Designing a minibinder for cystathionine gamma-synthase

The target is bacterial cystathionine gamma-synthase: MKQKTEAIHAGVYQDKTWGSVTTPIYPSSTFTFPKLGEHPVFDYTRSGNPTRAGLEESLAALEGGKVALATSTGMSAITTTLFLFQSGDHVIAGNDIYGGTYRLFDAIMPKMGINFTFVDMRDPDAVRAAIRPETKGLWIETPSNPLLNITDVKAMTAIAREHKLLTIADNTFLSPVFQRPLDLGVDIVLHSTTKYINGHSDVVGGAVIAADPEIGQRVRDAGNAIGTACSPFDAFLVLRGIKTLPVRMAEHARNAQVIAAWLEKHPRVQRVYYPGLDSHPQKALIDQQMLGPGGMLSFDLDADEQQIPAFYGALELFLLAESLGGVESLVEQPWSMSHASMGPDGLAASGITPQTVRVSVGLEATEDLIADLERGFAAIG

The starting binder is: DKARLRRVIGSYSRDIDTVQAIIERHEGLVRAGIDVDANRYMIFRLKSQLKMDQADRAFYQAQLAA

The two are predicted to dock like this:
């Protein structure tokens, strides 16, 4: 079955009672037992729910995994996965990961006895140098947020196999349409379903997908115990969004490709970070590892810090907001917004400056988006 | 096209200078015995970033020279 077809049908069942072609919403917190001593398929929604199970089957199919858990947020997906580790464990993570993940790893989890080392995963020697006897995991985000650096996933899984490390990859930016980390040897894939998978800016959600059923069951057991499963209403909306994911990703990438090429030629732009550019230093790795470049790009604005607010203030279609992956175009300054919690030295170690602009390219007409960016550039002179 | 390459190279050069200055500040704190382990870790991260930025700049410098 092709992924485009699975996006429509996986986890969707024909309702036996009324013949609905869409998965019904089951908002019930509890389910009746057929009789005392005989357990129903679903007994309590925290543990399982027919609507959420449909979403979980769809997510597993799209990523090529065996078991999935749909969670209430991207951060609760991360937190649920961290329960696979125990006090005394050490995890190596990428330098330029999402700021919320960084905050959890740097400020919260050490209090629970799980410690992290952040490295530039473009450098396998740095990864190896960070390994300790207590190292149990590699935490990969590729392309990185916000600079779209590419980690060689097969190189990371080779290191992990050598040292018996669990591999986790956040695949939010590319979606399962453009990258399938489980096919590259990763053990667990994470999503913020808030982003492209839902695609409509109306749900917060997350997902954990495992290749190994035993690892998947441990994730589901942890999620049940700590209560991170998503609601049936959110599951319905995310499943609805998935049905158009392949065509939406193709159009996001088409718009982003045109805009990135145009930005690269603009005198107010110093660098463009986009995997679809032929000029990307990692082009060969991108072509080998990824099925498409995605809809996220960043660029460095040629402006003094005093001029930067005028660029953002003049935009009419690119909305100044955190988040990404919706149908509407969004723009943000990671320095002061999504990655502010890293602090100045952490931002520098991740390559983020006040001039860095992160763009979630939406589904608007490409020429209208370019005209809007021209308004931004004109406002700074 | 050569103007674009010069802009990219210039941007990398500024970033490299900035990272080098931050490394020097942290190295000074280590010499002074201040938060030695934390500063050594930050130096490790910054040197890794510097290595990657220098490699990327060299990539674009080679294209300009061609």
């Amino acid at each position: 079955m092709k992924q485009k077809t699975e996006a429509i049908h996986a986890g969707v069942y024909q309702d036996k009672t009324w013949g609905s072609v869409t998965t019904p919403i089951y908002p019930s917190s509890t389910f009746t037992f057929p009789k005392l001593g005989e357990h129903p398929v679903f007994d309590y929604t925290r543990s399982g729910n027919p609507t959420r199970a449909g979403l979980e089957e769809s997510l597993a199919a799209l990523e090529g995994g065996k078991v999935a858990l749909a969670t209430s947020t991207g951060m609760s997906a991360i937190t649920t996965t961290l329960f696979l580790f125990q006090s005394g464990d050490h995890v190596i993570a990428g330098n330029d990961i999402y700021g919320g993940t960084y905050r959890l790893f740097d400020a919260i989890m050490p209090k629970m006895g799980i410690n992290f080392t952040f490295v530039d995963m473009r450098d396998p020697d740095a990864v190896r140098a960070a390994i300790r006897p207590e190292t149990k995991g590699l935490w990969i985000e590729t392309p990185s947020n916000p600079l779209l650096n590419i980690t060689d996933v097969k190189a990371m899984t080779a290191i992990a196999r050598e040292h018996k490390l669990l591999t986790i990859a956040d695949n939010t930016f590319l979606s399962p349409v453009f990258q399938r980390p489980l096919d590259l040897g990763v053990d667990i894939v994470l999503h913020s379903t808030t982003k492209y998978i839902n695609g409509h800016s109306d749900v917060v959600g997350g997902a954990v997908i495992a290749a190994d059923p035993e690892i998947g069951q441990r994730v589901r057991d942890a999620g049940n115990a700590i209560g991170t499963a998503c609601s049936p209403f959110d599951a319905f909306l995310v499943l609805r969004g998935i049905k158009t994911l392949p065509v939406r990703m193709a159009e996001h990438a088409r718009n982003a490709q045109v805009i990135a090429a145009w930005l690269e030629k603009h005198p107010r732009v110093q660098r463009v970070y986009y995997p679809g550019l032929d000029s990307h230093p990692q082009k060969a790795l991108i072509d080998q590892q990824m099925l498409g470049p995605g809809g996220m790009l960043s660029f460095d604005l040629d402006a003094d810090e005093q001029q930067i607010p005028a660029f953002y203030g003049a935009l009419e279609l690119f909305l100044l907001a955190e988040s990404l992956g919706g149908v509407e175009s969004l723009v943000e300054q990671p320095w002061s917004m999504s990655h502010a919690s890293m602090g100045p030295d952490g931002l520098a170690a991740s390559g983020i400056t006040p001039q860095t602009v992160r763009v979630s390219v939406g589904l608007e007409a490409t020429e209208d988006l370019i005209a809007d960016l021209e308004r931004g550039f004109a406002a700074i002179g | 096209d050569k103007a674009r390459l010069r802009r990219v190279i210039g941007s990398y050069s500024r970033d490299i200078d900035t990272v080098q200055a931050i490394i020097e500040r942290h190295e000074g704190l280590v010499r002074a015995g201040i938060d030695v382990d934390a500063n050594r870790y930050m130096i490790f991260r910054l040197k890794s970033q510097l290595k990657m930025d220098q490699a990327d700049r060299a990539f674009y410098q080679a294209q300009l020279a061609a």

However plausible they seem, the structures and binding effects described here are computed predictions, not measurements.

1. What does the replacement D56Y do to the starting binder? Predicted affinity is far lower. D56, on the binder's second helix, forms a salt bridge with target R122 and rests against P281. The variant cannot be placed reliably on the target, so its contacts offer no explanation.

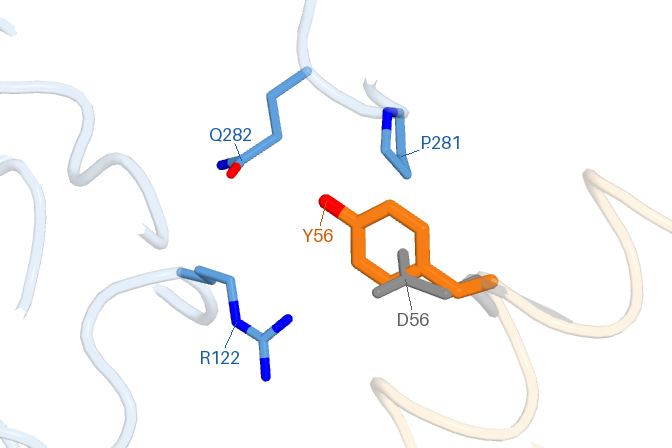
D56Y overlaid on the earlier pose, with the old side chain gray, the new one orange, and target R122, P281 and Q282 blue. Here and below, any dashes link polar atoms that lie close in one sampled model; only those that persist from model to model count as bonds in the text.

2. How does R7F, on the first helix, fare? It is less likely to bind, by the model. Phenylalanine lies against target Q270 but cannot supply arginine's hydrogen bond to the V269 backbone. Binder R4 takes over that bond while binder R14 loses its own to Q270, suggesting a poorer polar network.

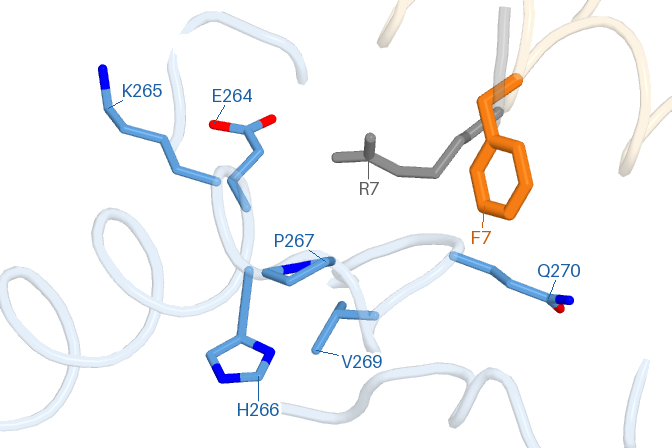
R7F beside target E264, H266, V269 and Q270.

3. What follows from combining R7W, S11D, I22W and K51R? Predicted affinity drops sharply, and the starting design stays. Binder R7 bonded to the target backbone and K51 paired with target D123, whereas binder S11 and I22 only grazed the surface. No dependable pose emerges, and no single replacement can be blamed.

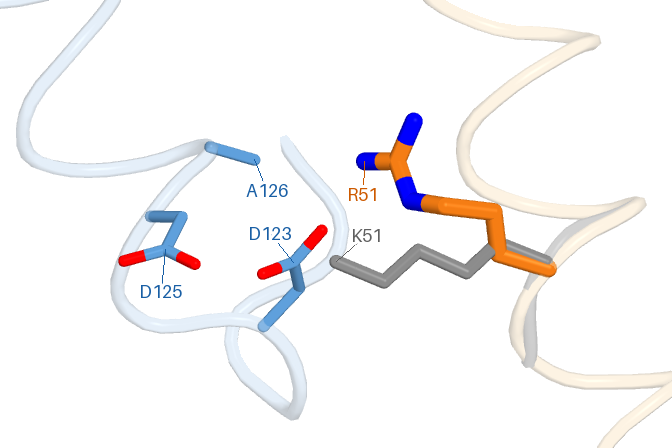
K51R overlaid on the earlier pose, near target D123, D125 and A126.

4. What happens with M52F, on the second helix? The model finds it more likely to bind, making it the best design so far. Both side chains lie against target D120, R122 and D123. The flat, rigid ring probably covers the carbon portions of these charged residues better than flexible methionine.

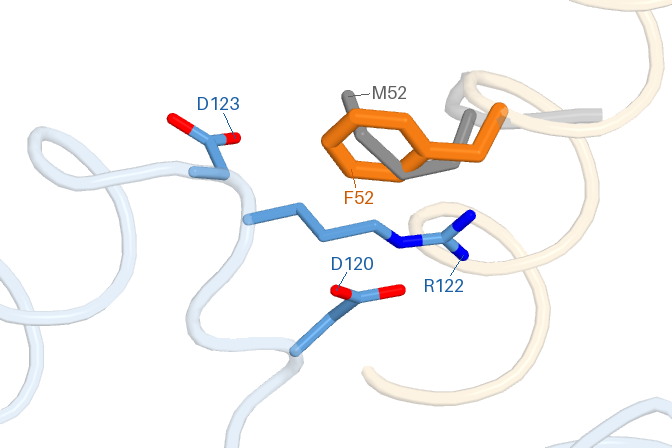
M52F with target D120, R122 and D123.

5. With F52 in place, what do V8H, R45Q, Q49L and K51R do? The variant is far less likely to bind, by the model, and has no trustworthy pose. The original residues touched target R271, hydrogen-bonded to N95 and Y102, leaned on A349 and G351, and paired with D123, respectively. Disturbing any of these could be responsible.

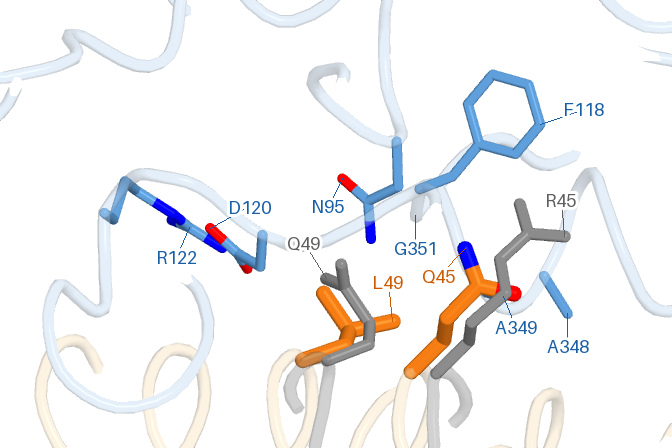
Q49L and R45Q near target N95, F118, A349 and G351.

6. How does F52E compare? Its predicted affinity is much lower. Glutamate still touches target R122 and D123, but gives up packing against D120 and brings a negative charge close to D123. Repulsion and the loss of the ring probably both contribute.

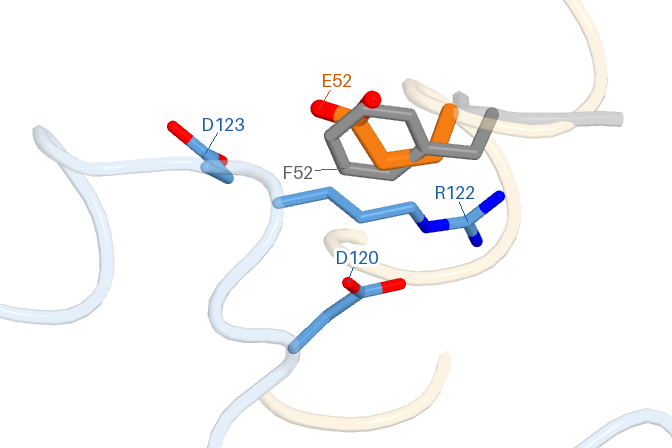
F52E with target D120, R122 and D123.

7. What does D56Y do alongside F52? Predicted affinity is again far lower, with no reliable placement. In this background binder D56 only rests on target P281, so a lost salt bridge cannot explain both results. The bulkier ring may be hard to accommodate in these two designs.

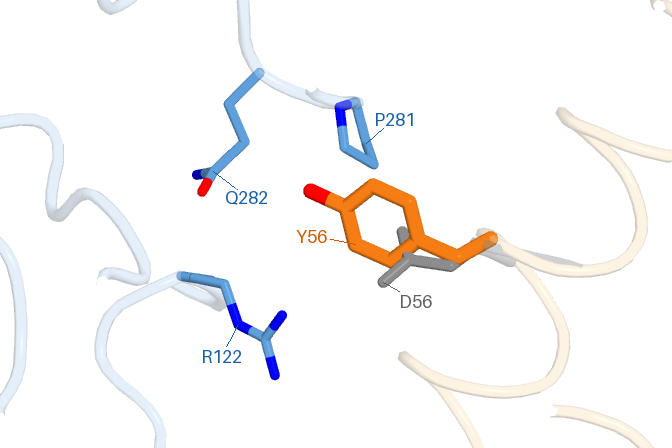
D56Y overlaid on the earlier pose, near target R122, P281 and Q282.

8. What about V8T, D15S, E24A and F52E together? By the model, binding is far less likely. T8 gains a hydrogen bond to the target's Q270 backbone, S15 gives up the salt bridge to target R271, and position 24 has no steady contact either way. E52 pairs with target R122 but sits near negatively charged D120. Since F52E was costly alone, it probably contributes here.

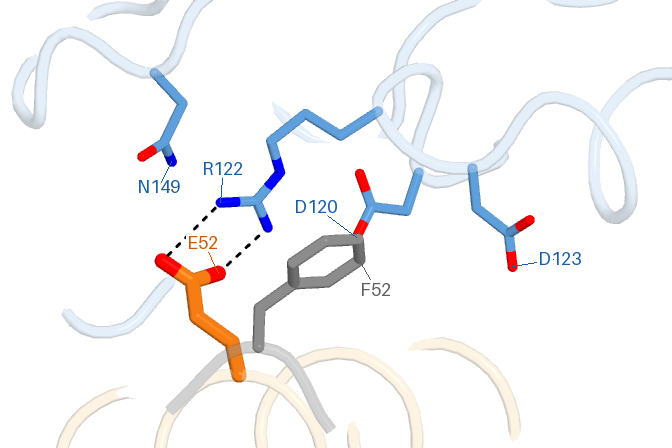
F52E among target D120, R122, D123 and N149.

9. Where do R14K, R25L, K51L and F52H lead? Predicted affinity is much lower, so the M52F design remains the best so far. The leucines cannot keep the salt bridges from binder R25 to target D345 and from binder K51 to target D123, and histidine makes the ring at 52 more polar. These are possible causes only, as the pose is uncertain.

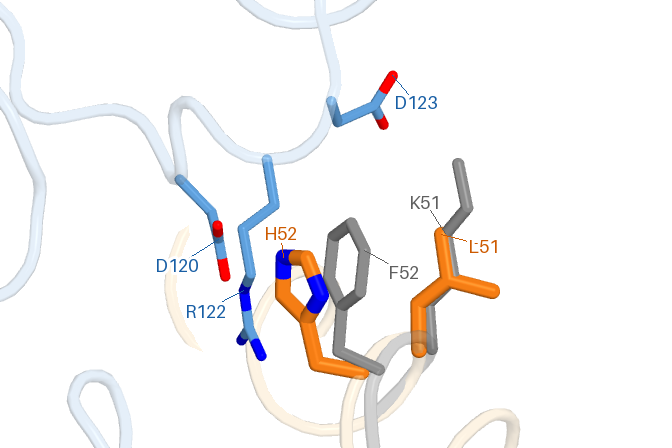
F52H and K51L overlaid on the earlier pose, beside target D120, R122 and D123.

10. What is the effect of V8P, S11A, D56Y and F59Q? Predicted affinity is higher, and all four are carried forward. Y56 hydrogen-bonds to target R122 and Q282 and lies against both and P281, whereas D56 met only P281. Q59 keeps that position's contact with target P281. On the first helix, P8 largely withdraws from target R271, and A11 still touches it but loses serine's hydrogen bonds. D56Y alone was harmful twice, so its companions may let the ring settle, though none is tested separately.

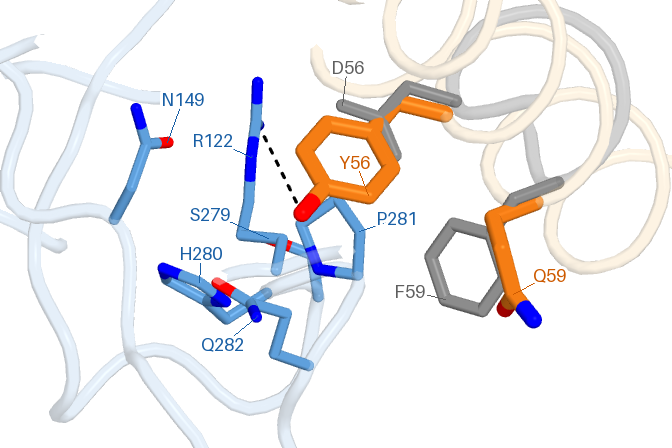
D56Y and F59Q with target R122, S279, P281 and Q282.

11. Does adding a hydroxyl through F44Y matter? The variant is more likely to bind, by the model, and becomes the best design so far. This second-helix ring stays against target V119 and gains a hydrogen bond to the D120 backbone. That bond plausibly explains the gain, although nearby contacts also shift.

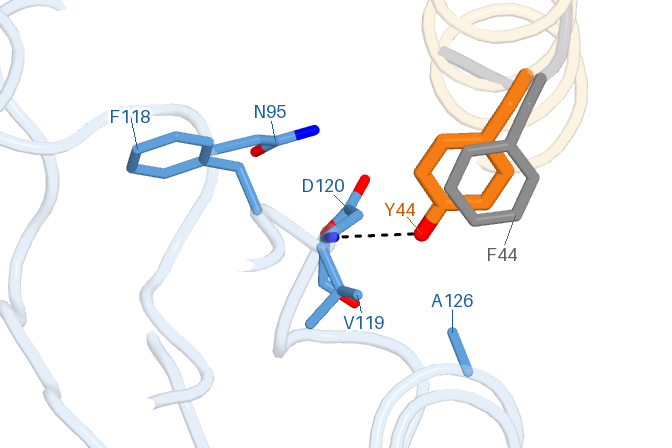
F44Y near target F118, V119 and D120.

12. How does R14K, on the first helix, fare? Predicted affinity is about the same, and R14 is kept. Lysine loses arginine's hydrogen bond to target Q270 and finds no lasting partner, which suggests that the bond contributes little.

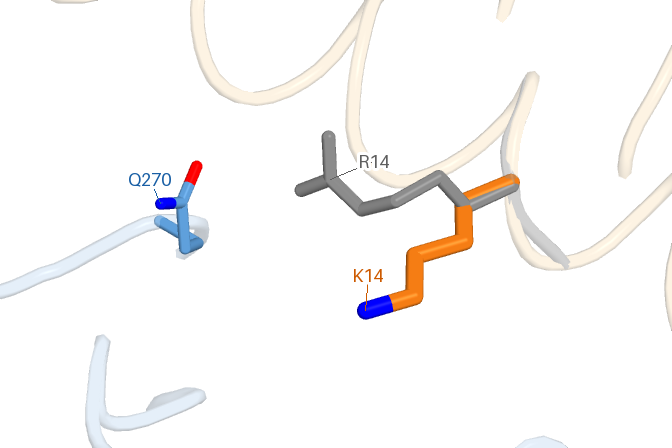
R14K beside target Q270.

13. What does a positive charge do in F52R? The model makes this variant less likely to bind. Arginine forms a salt bridge with target D120, but lies against positively charged R122 and loses the ring's packing with D120 and D123. Taken with F52E, this suggests that either charge meets a repelling neighbor in this mixed patch.

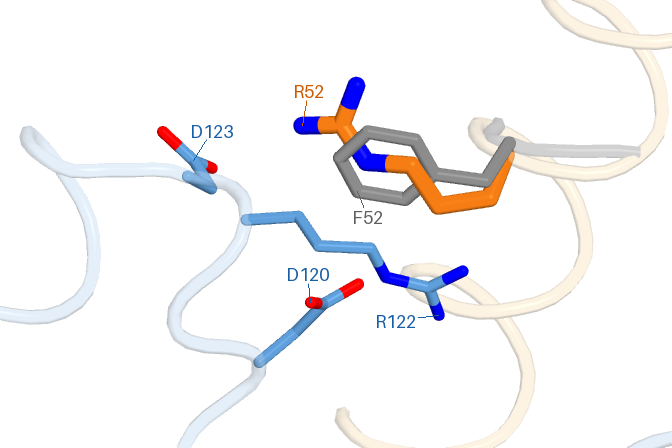
F52R with target D120, R122 and D123.

14. What comes of Q63S, near the end of the second helix? Predicted affinity is essentially unchanged, and Q63 stays. Serine loses glutamine's packing and backbone hydrogen bond at target S279. Binder Y60 bonds to that backbone instead, perhaps compensating.

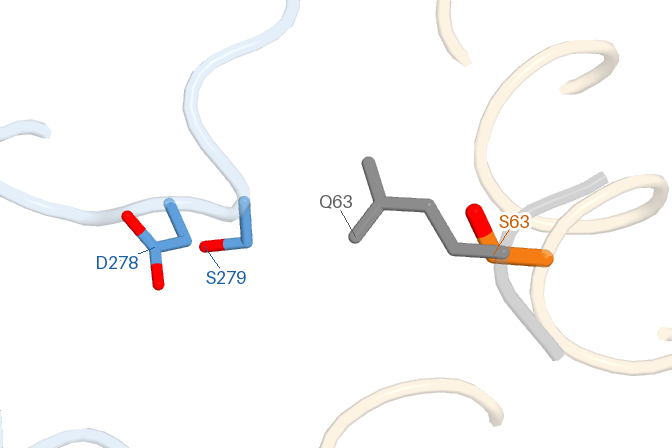
Q63S near target D278 and S279.

15. How do P8A, A11S, F52M and Y56D act together? Binding becomes far less likely, by the model. A8 remains marginal and S11 regains a hydrogen bond to target Q270, but M52 lacks the ring's contact with target D123, and D56 loses the hydrogen bonds to target R122 and Q282. Removing both rings is a likely cause, though the four effects cannot be separated.

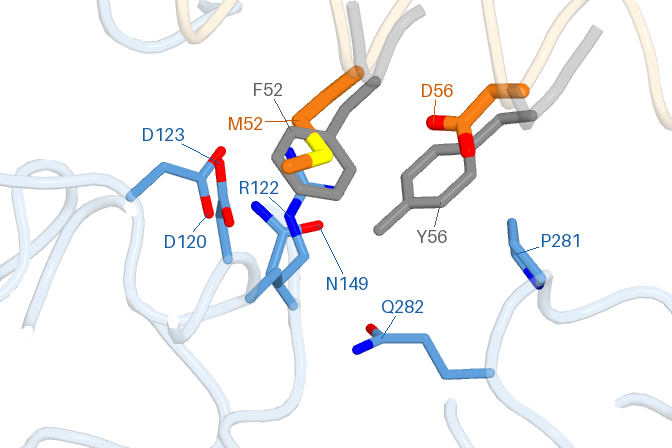
F52M and Y56D with target D120, R122, D123, P281 and Q282.

16. What results from R4H, Y44I, R45T and K51Y? Predicted affinity is far lower, and the binder adopts a different pose. H4 and Y51 lose the salt bridges to target E264 and D123. I44 leaves target V119 and D120 and only brushes R254, while T45 trades target G346, A349 and S350 for Q257. Losing several anchors together probably unsettles the original placement.

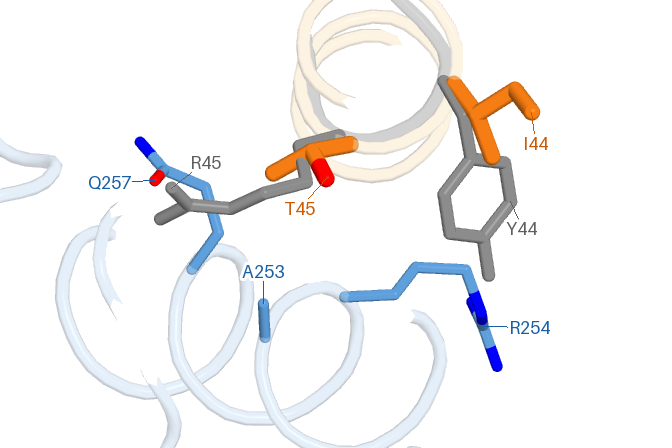
R45T and Y44I, with the old binder overlaid on the new pose, near target A253, R254 and Q257.

The best design overall is variant 11, whose predicted affinity is far higher than that of the starting binder. It carries V8P, S11A, F44Y, M52F, D56Y and F59Q: DKARLRRPIGAYSRDIDTVQAIIERHEGLVRAGIDVDANRYMIYRLKSQLKFDQAYRAQYQAQLAA

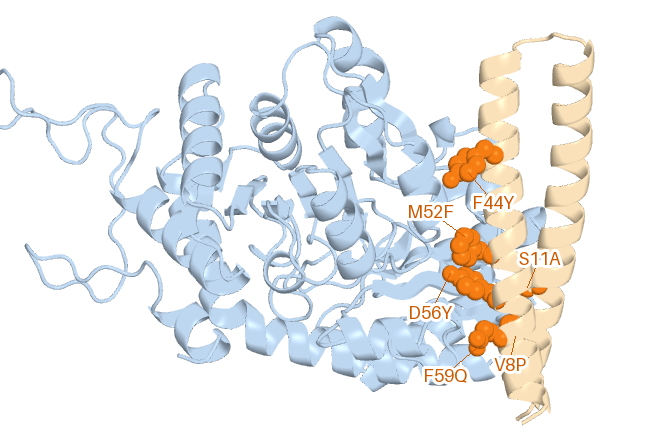
The final complex, with the target pale blue, the binder pale orange and the side chains that differ from the start as orange spheres.

The predictions favor aromatic side chains along the binder's second helix: uncharged phenylalanine at 52 over target D120, R122 and D123, tyrosine at 44 to reach the target's D120 backbone, and tyrosine at 56 against target R122, P281 and Q282. Y56 is favored only in the company of P8, A11 and Q59.

Around these rings, the modelled interface holds salt bridges from binder R4, D15, R25 and K51 to target E264, R271, D345 and D123, respectively, and hydrogen bonds from binder R7 and R45 to the target backbone. Of these, only R7 is tested alone. Binder positions 14 and 63 tolerate the shorter polar residues tried. The predictions argue against either charge at 52, an aromatic ring at 7, and replacing several polar anchors at once.